The target is an AraC family transcriptional regulator from Haliscomenobacter, possibly a single domain of it.

Target sequence: MEHLFSLRQTQLEHKSGRPQTDPQLVFEHIKSYFAERLQEKITLDELCKHFNCDKFKLLRQFKQHTGLSPINYLISLRIEEAKKLMYSNLPLVQIALESGFYDQSHFSNYFLKFVGLTPQVYRKSCLK

Starting nanobody, numbered sequentially along the chain: EVQLVESGGGLVQAGGSLRLSCVASGISIRNSAMAWYRQPPGNERDWVATIGARGTAYADSVKGRFTVSRDNAKNTLYLQMNSLEPEDTATYYCWDAKNKIWGQGTLVTVSS

Structure prediction before any mutation:
């Protein structure tokens, strides 16, 4: 059971000599959790239950640490996976589903938001 | 230990139906993007259908005739194939996109 931002855990680290509750290591655990579950629907509530943390503290502190909300960070990982899949001849709808998006429209909207190009333009212009 | 095993292939006349199964062992298919691909004789493997955690998609050539589904309790992916055409003749493969593994394939032959 891991506590993201517990001052008590920081105090236990100093007393025990164990740095295992370093807040940056906890953020790396959250990043790894997302990377292993790209295709899964993950809600903020599920994330907070898994990491035993307060929702609003997680949102604030994760954004301070990464520059993104937890869910937008997950979306960014899905976008990077989709970029890798675009080197294949797979249809964009297949890429969307394999990357963890609901459908092609959902994928295209987020891809445009995060990348600045539609998936079609990106594949034709930036990959070859 | 970790594998996908397809079954349900066989010989069928044009216009007929088949249901393919893909049983996963050693992994769970719950919340994974699972797909069907097919390899016609002498050709490359083509995408057929995908069921993700939240949606489904089909190749244009099978849309309206094929339905992908899954039973999480049985850890099994299905492909219902209706109105089969000779061009549907292929070895059909199950794909788990999360774990990056292929099944062994099941042959479907559609005679005219």
């Amino acid at each position: 059971m891991e506590h993201l931002f517990s001052l008590r855990q920081t105090q236990l680290e100093h007393k025990s000599g164990r740095p295992q509750t370093d807040p940056q290591l906890v953020f790396e655990h959250i990043k790894s959790y997302f990377a292993e579950r790209l295709q899964e629907k993950i809600t903020l509530d599920e994330l907070c239950k898994h990491f035993n943390c307060d929702k609003f503290k997680l949102l604030r502190q994760f954004k301070q640490h990464t520059g993104l909300s937890p869910i937008n960070y997950l979306i960014s990982l899905r976008i990077e996976e989709a970029k890798k899949l675009m080197y294949s001849n797979l249809p964009l709808v297949q890429i969307a589903l394999e990357s963890g998006f609901y459908d092609q429209s959902h994928f295209s909207n987020y891809f445009l938001k995060f990348v600045g190009l539609t998936p079609q333009v990106y594949r034709k212009s930036c990959l070859k | 230990e970790v594998q996908l095993v397809e079954s349900g292939g066989g010989l069928v006349q044009a216009g007929g139906s088949l249901r393919l199964s893909c049983v996963a062992s050693g992994i769970s298919i719950r919340n994974s993007a699972m797909a069907w691909y097919r390899q016609p004789p002498g050709n490359e493997r083509d995408w057929v259908a995908t069921i993700g955690a939240r949606g489904t998609a089909y190749a244009d050539s099978v849309k309206g005739r094929f339905t992908v589904s899954r039973d999480n309790a049985k850890n099994t992916l299905y492909l219902q194939m209706n109105s089969l055409e000779p061009e549907d003749t292929a070895t059909y493969y199950c794909w788990d996109a999360k774990n990056k593994i292929w099944g062994q394939g099941t042959l479907v032959t559609v005679s005219s």

All structures and effects described here are computed by comparing predicted interfaces, and none is measured.

## Histidine at 33, methionine at 54

What do A33H and R54M do together? In the binder's CDR1, A33 hydrogen-bonds through its backbone to target Q39, while R54 in CDR2 rests against target K41 and Y102.

Predicted affinity decreases sharply, and the starting nanobody remains the working design. The mutant has no reliably modelled pose, and neither edit can be blamed individually.

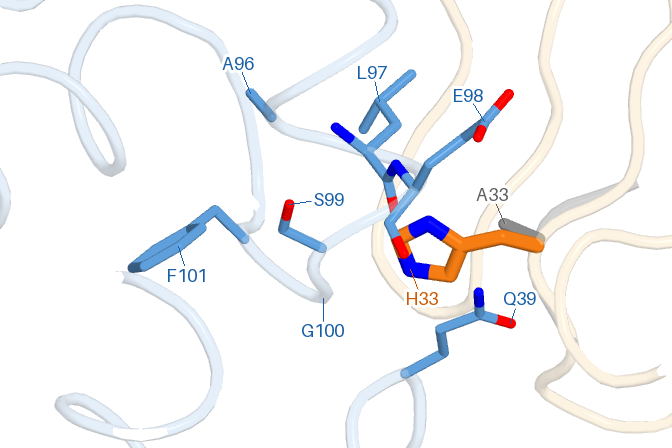
A33H laid onto the earlier pose near target Q39, L97 and E98, with the old side chain gray, the new one orange and target residues blue. Dashes in these pictures mark polar contacts in a single prediction; only those that persist from model to model count as bonds in the text.

## Methionine at 33

How does A33M fare alone, replacing the alanine whose backbone bonds to target Q39?

It ranks far worse, with no convincing placement on the target. A backbone bond holds this position close to the surface, so there may be little room for a long side chain.

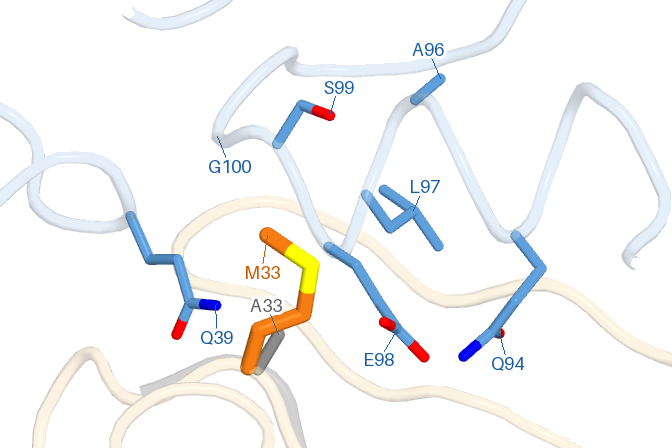
A33M laid onto the earlier pose near target Q39, L97 and E98.

## Arginine at 97

What comes of A97R in CDR3, where the binder's alanine lies against target E98?

Predicted affinity increases greatly, and this mutant becomes the working design. Arginine forms a salt bridge with E98 and packs against it and target Q39. Binder T50 also gains packing and a hydrogen bond with E98, while binder W47 loses its hydrogen bond to target Q94. Giving the exposed acid a positive partner is the likely benefit.

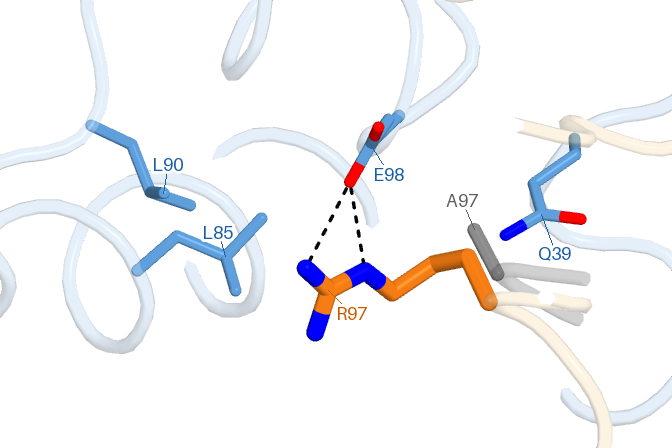
A97R beside target Q39, L85, L90 and E98.

## Tryptophan at 50

What does T50W do in CDR2? The binder's threonine sits against target L97 and E98 and hydrogen-bonds to the latter.

The mutant ranks far worse and is dropped. Its pose is uncertain, but tryptophan removes the hydroxyl and is probably too bulky for this spot against the target helix.

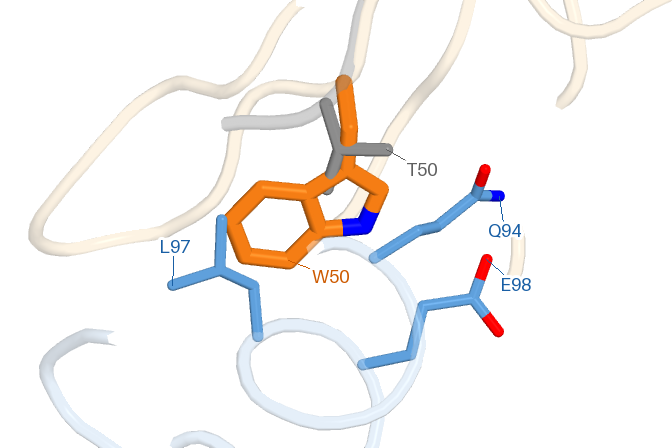
T50W beside target Q94, L97 and E98.

## Asparagine at 55

What follows from G55N, at a CDR2 glycine that only grazes target L97 and Y102?

Predicted affinity increases, and the edit joins the working design. Asparagine hydrogen-bonds to the backbone of Y102, plausibly anchoring CDR2 to that target loop. Elsewhere, binder R97 gains contact with target L85, and binder K98 loses its salt bridge to target E40.

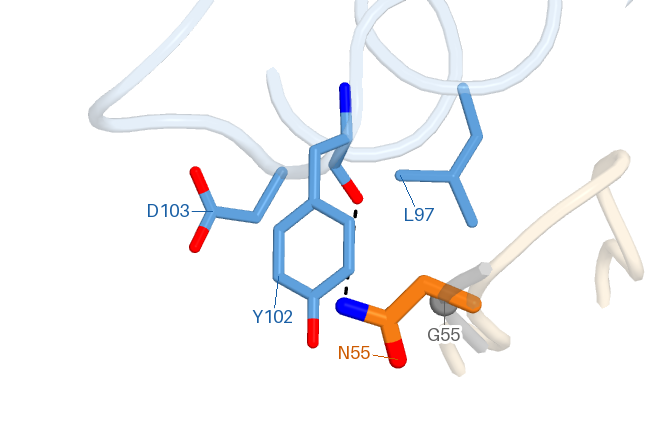
G55N beside target L97, Y102 and D103.

## Histidine at 50

How does T50H affect the binder position that touches target L97 and hydrogen-bonds to target E98?

A large decrease in predicted affinity follows, with no dependable pose. Histidine can form hydrogen bonds, so polarity alone seems insufficient. Like tryptophan, it may simply be too large.

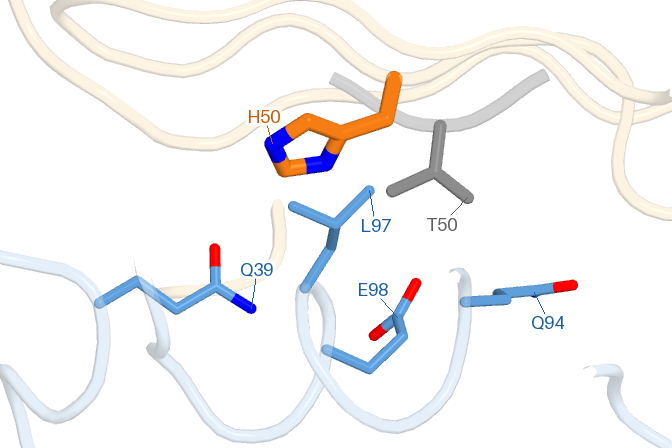
T50H beside target Q39, Q94, L97 and E98.

## Lysine at 33

What about A33K? The binder's alanine now packs against target Q39 and E98, besides making its backbone bond to Q39.

This mutant ranks far worse and cannot be placed with confidence. Lysine could in principle pair with E98, but every larger residue tried here fares badly, which points to crowding.

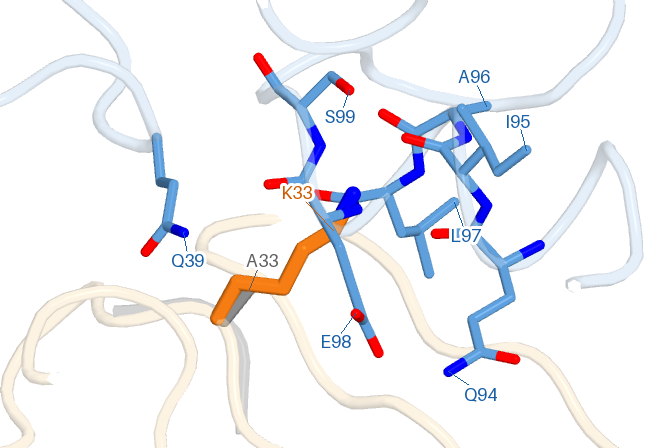
A33K laid onto the earlier pose near target Q39, L97 and E98.

## Asparagine at 95, histidine at 97

What happens with W95N and R97H in CDR3? Binder W95 brushes target E98, while R97 forms a salt bridge with E98 and leans on target L85.

Predicted affinity decreases steeply, and both edits are discarded. N95 makes no consistent target contact, and H97 offers E98 a hydrogen bond in place of the salt bridge. Binder T50 loses E98, though W47 regains its bond to target Q94. The lost charge may matter, but so may the lost tryptophan.

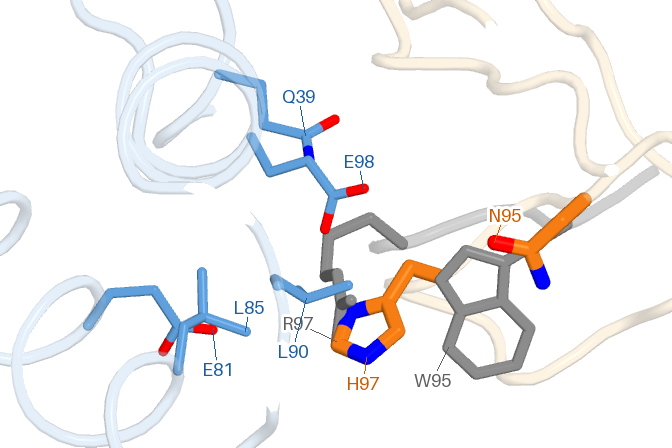
W95N and R97H beside target Q39, L85, L90 and E98.

## Serine at 55

How does N55S compare with the binder asparagine that bonds to the backbone of target Y102?

It ranks worse, so asparagine stays. Serine makes a hydrogen bond to the same backbone, and the contacts do not explain the difference.

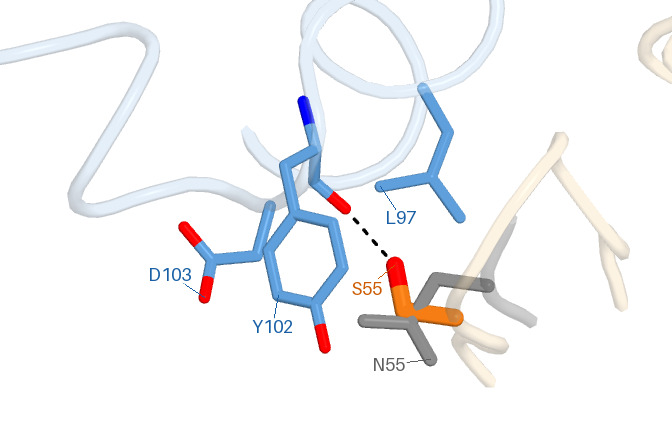
N55S beside target L97, Y102 and D103.

## Leucine at 52

What is the effect of G52L, at a CDR2 glycine in faint contact with target L97?

Predicted affinity decreases heavily, and the edit is set aside. Leucine packs against target Q39 and G100, and binder K98 recovers its salt bridge to target E40, but binder R54 comes away from target K41 and Y102. The branched, nonpolar side chain may push CDR2 out of position.

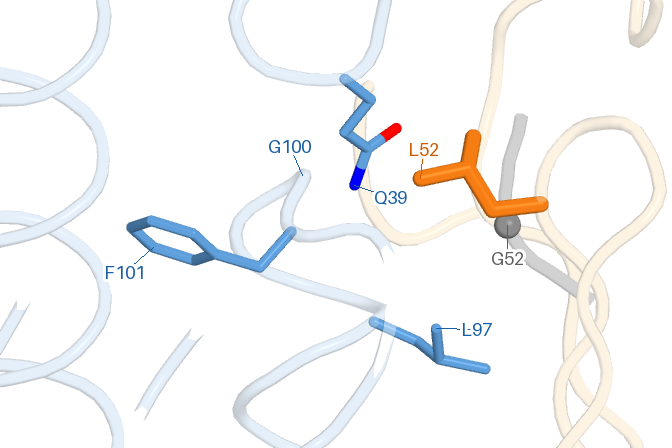
G52L beside target Q39, L97, G100 and F101.

## Asparagine at 52, phenylalanine at 54

What do G52N and R54F bring to CDR2? Binder G52 hardly reaches target L97. R54 packs against target K41 and Y102 and bonds to the backbone of target G100, but lies near the like charges of target K41 and R78.

The pair ranks better, and both edits enter the working design. N52 packs against L97 and hydrogen-bonds to the backbone of target L97 and F101, which leucine's side chain cannot do. F54 keeps the packing on K41 and Y102 without a positive charge. The new bonds, reduced repulsion or both could be responsible.

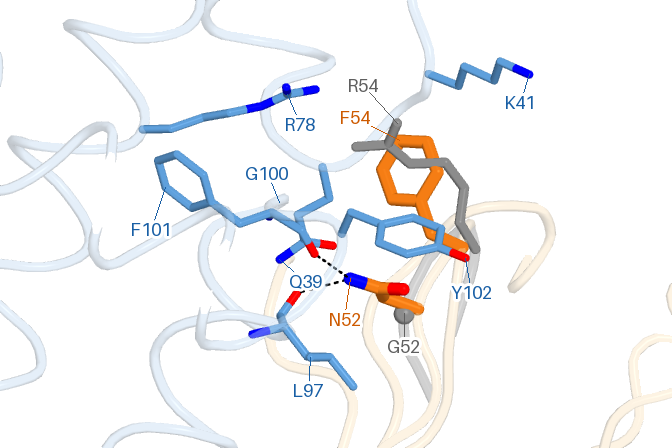
G52N and R54F beside target K41, R78, L97, F101 and Y102.

## Aspartate at 31

What does N31D change in CDR1, where the binder's asparagine rests on target E40?

Predicted affinity is essentially unchanged, and N31 is kept. Aspartate only skims target Q39 and E40. That an acid is tolerated beside another suggests a loose, peripheral contact.

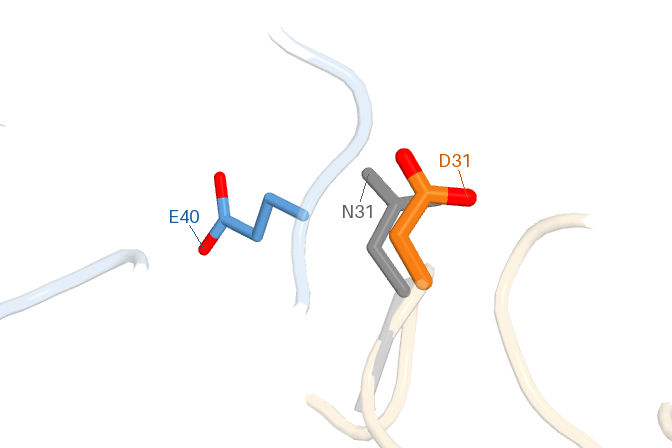
N31D beside target E40.

## Arginine at 54, glycine at 55

What if F54R and N55G restore the starting residues? Binder F54 lies against target K41 and Y102, and N55 bonds to the Y102 backbone.

The mutant ranks far worse, so F54 and N55 stay. Arginine keeps the packing but brings positive charge near target R78, and glycine gives up the hydrogen bond. Binder A57 picks up target L97, while binder R97 loses target L85. Both reversals may contribute, and N52 evidently cannot make up for them.

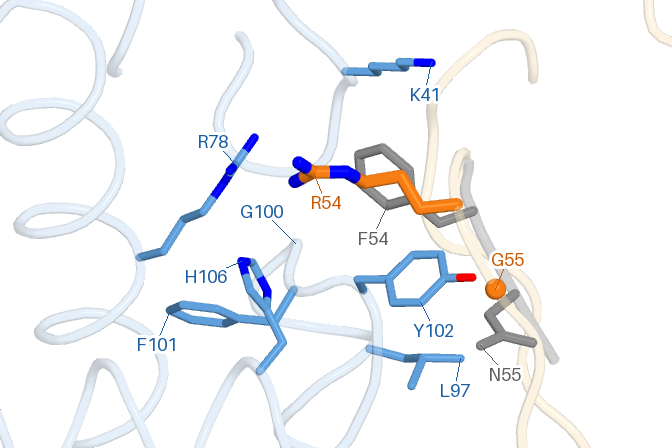
F54R and N55G beside target K41, R78, L97 and Y102.

## Glycine at 32

How does S32G fare, at a CDR1 serine that just brushes target Q39?

It ranks about the same and is not carried forward. Glycine keeps the faint contact, although binder R97 loses touch with target L85. The serine side chain appears to contribute little.

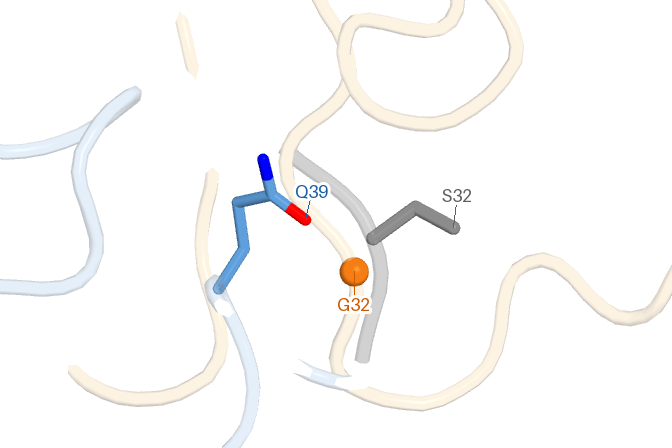
S32G beside target Q39.

## Histidine at 31

What results from N31H, replacing the binder asparagine that lies on target E40?

Predicted affinity holds about level, and the working design stays as it is. Histidine packs on E40 much as asparagine does, again suggesting a tolerant position.

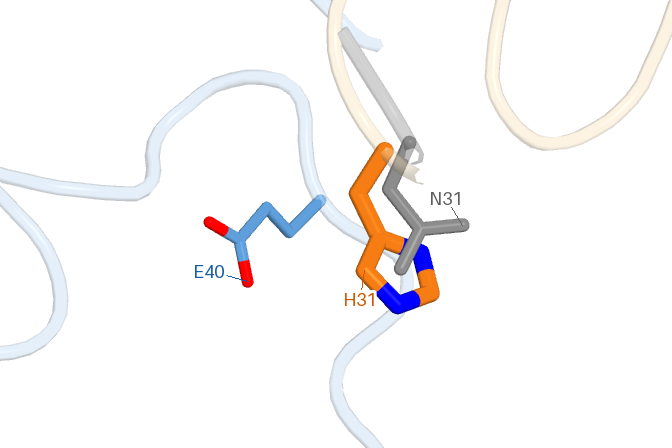
N31H beside target E40.

## Methionine at 55

What does N55M do to the binder position bonded to the backbone of target Y102?

Predicted affinity decreases markedly, and no trustworthy pose emerges. Methionine cannot replace the amide's hydrogen bond, and its length may also interfere with the target loop.

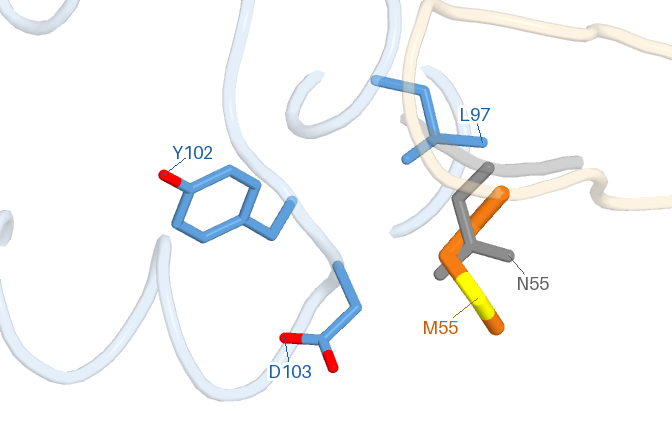
N55M beside target L97, Y102 and D103.

## Lysine at 97

How does R97K compare? The binder's arginine packs against target L85 and E98 and forms a salt bridge with E98.

Lysine ranks worse, so arginine is retained. K97 still touches E98 but makes its salt bridge with target E81, and binder A33 and T50 lose their contacts with E98. Positive charge alone seems insufficient, perhaps because arginine's broad guanidinium group holds E98 where these residues can reach it.

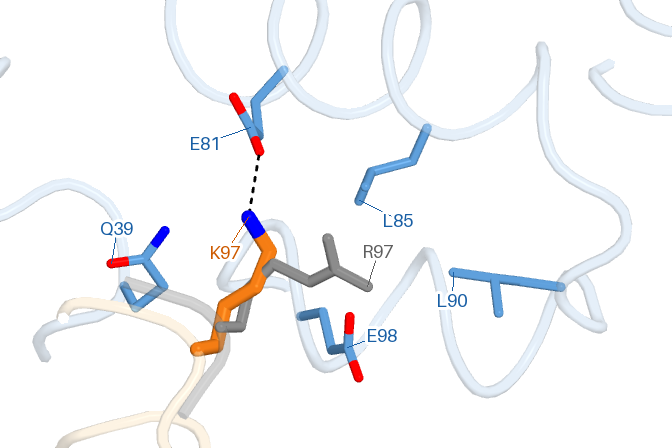
R97K beside target E81, L85, L90 and E98.

## The resulting design

Which design ranks best overall? It carries G52N, R54F, G55N and A97R, has a confidently modelled interface and ranks far better than the start.

Final sequence: EVQLVESGGGLVQAGGSLRLSCVASGISIRNSAMAWYRQPPGNERDWVATINAFNTAYADSVKGRFTVSRDNAKNTLYLQMNSLEPEDTATYYCWDRKNKIWGQGTLVTVSS

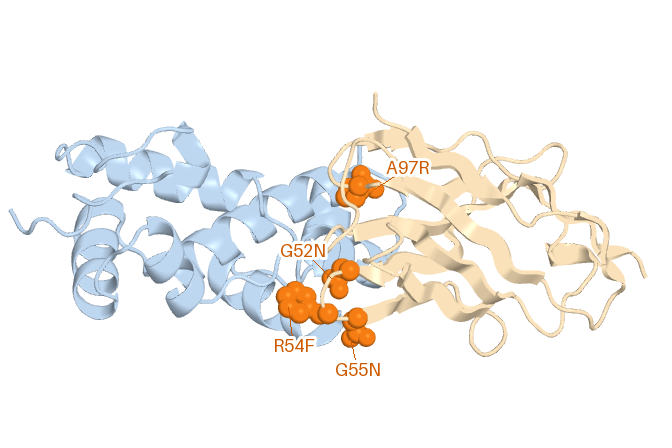
The final complex, with the target pale blue, the binder pale orange and side chains that differ from the start as orange spheres.

## What the target wants

What do the predictions favor in a binder? Around target E98, they favor arginine at binder position 97 for a salt bridge, threonine at 50 for a hydrogen bond, and alanine at 33, whose backbone reaches target Q39.

Along target L97 to Y102, they favor short polar side chains that bond to the backbone, with asparagine at binder positions 52 and 55. An uncharged aromatic at 54 fits against target K41 and Y102, although its benefit is not separated from that of N52. Framework residues Y37 and W47, never edited here, engage the target around Q94, while binder positions 31 and 32 appear tolerant.

The predictions argue against bulk at binder positions 33 and 50, large nonpolar side chains at 52 and 55, lysine in place of R97, and probably positive charge at 54, near target K41 and R78.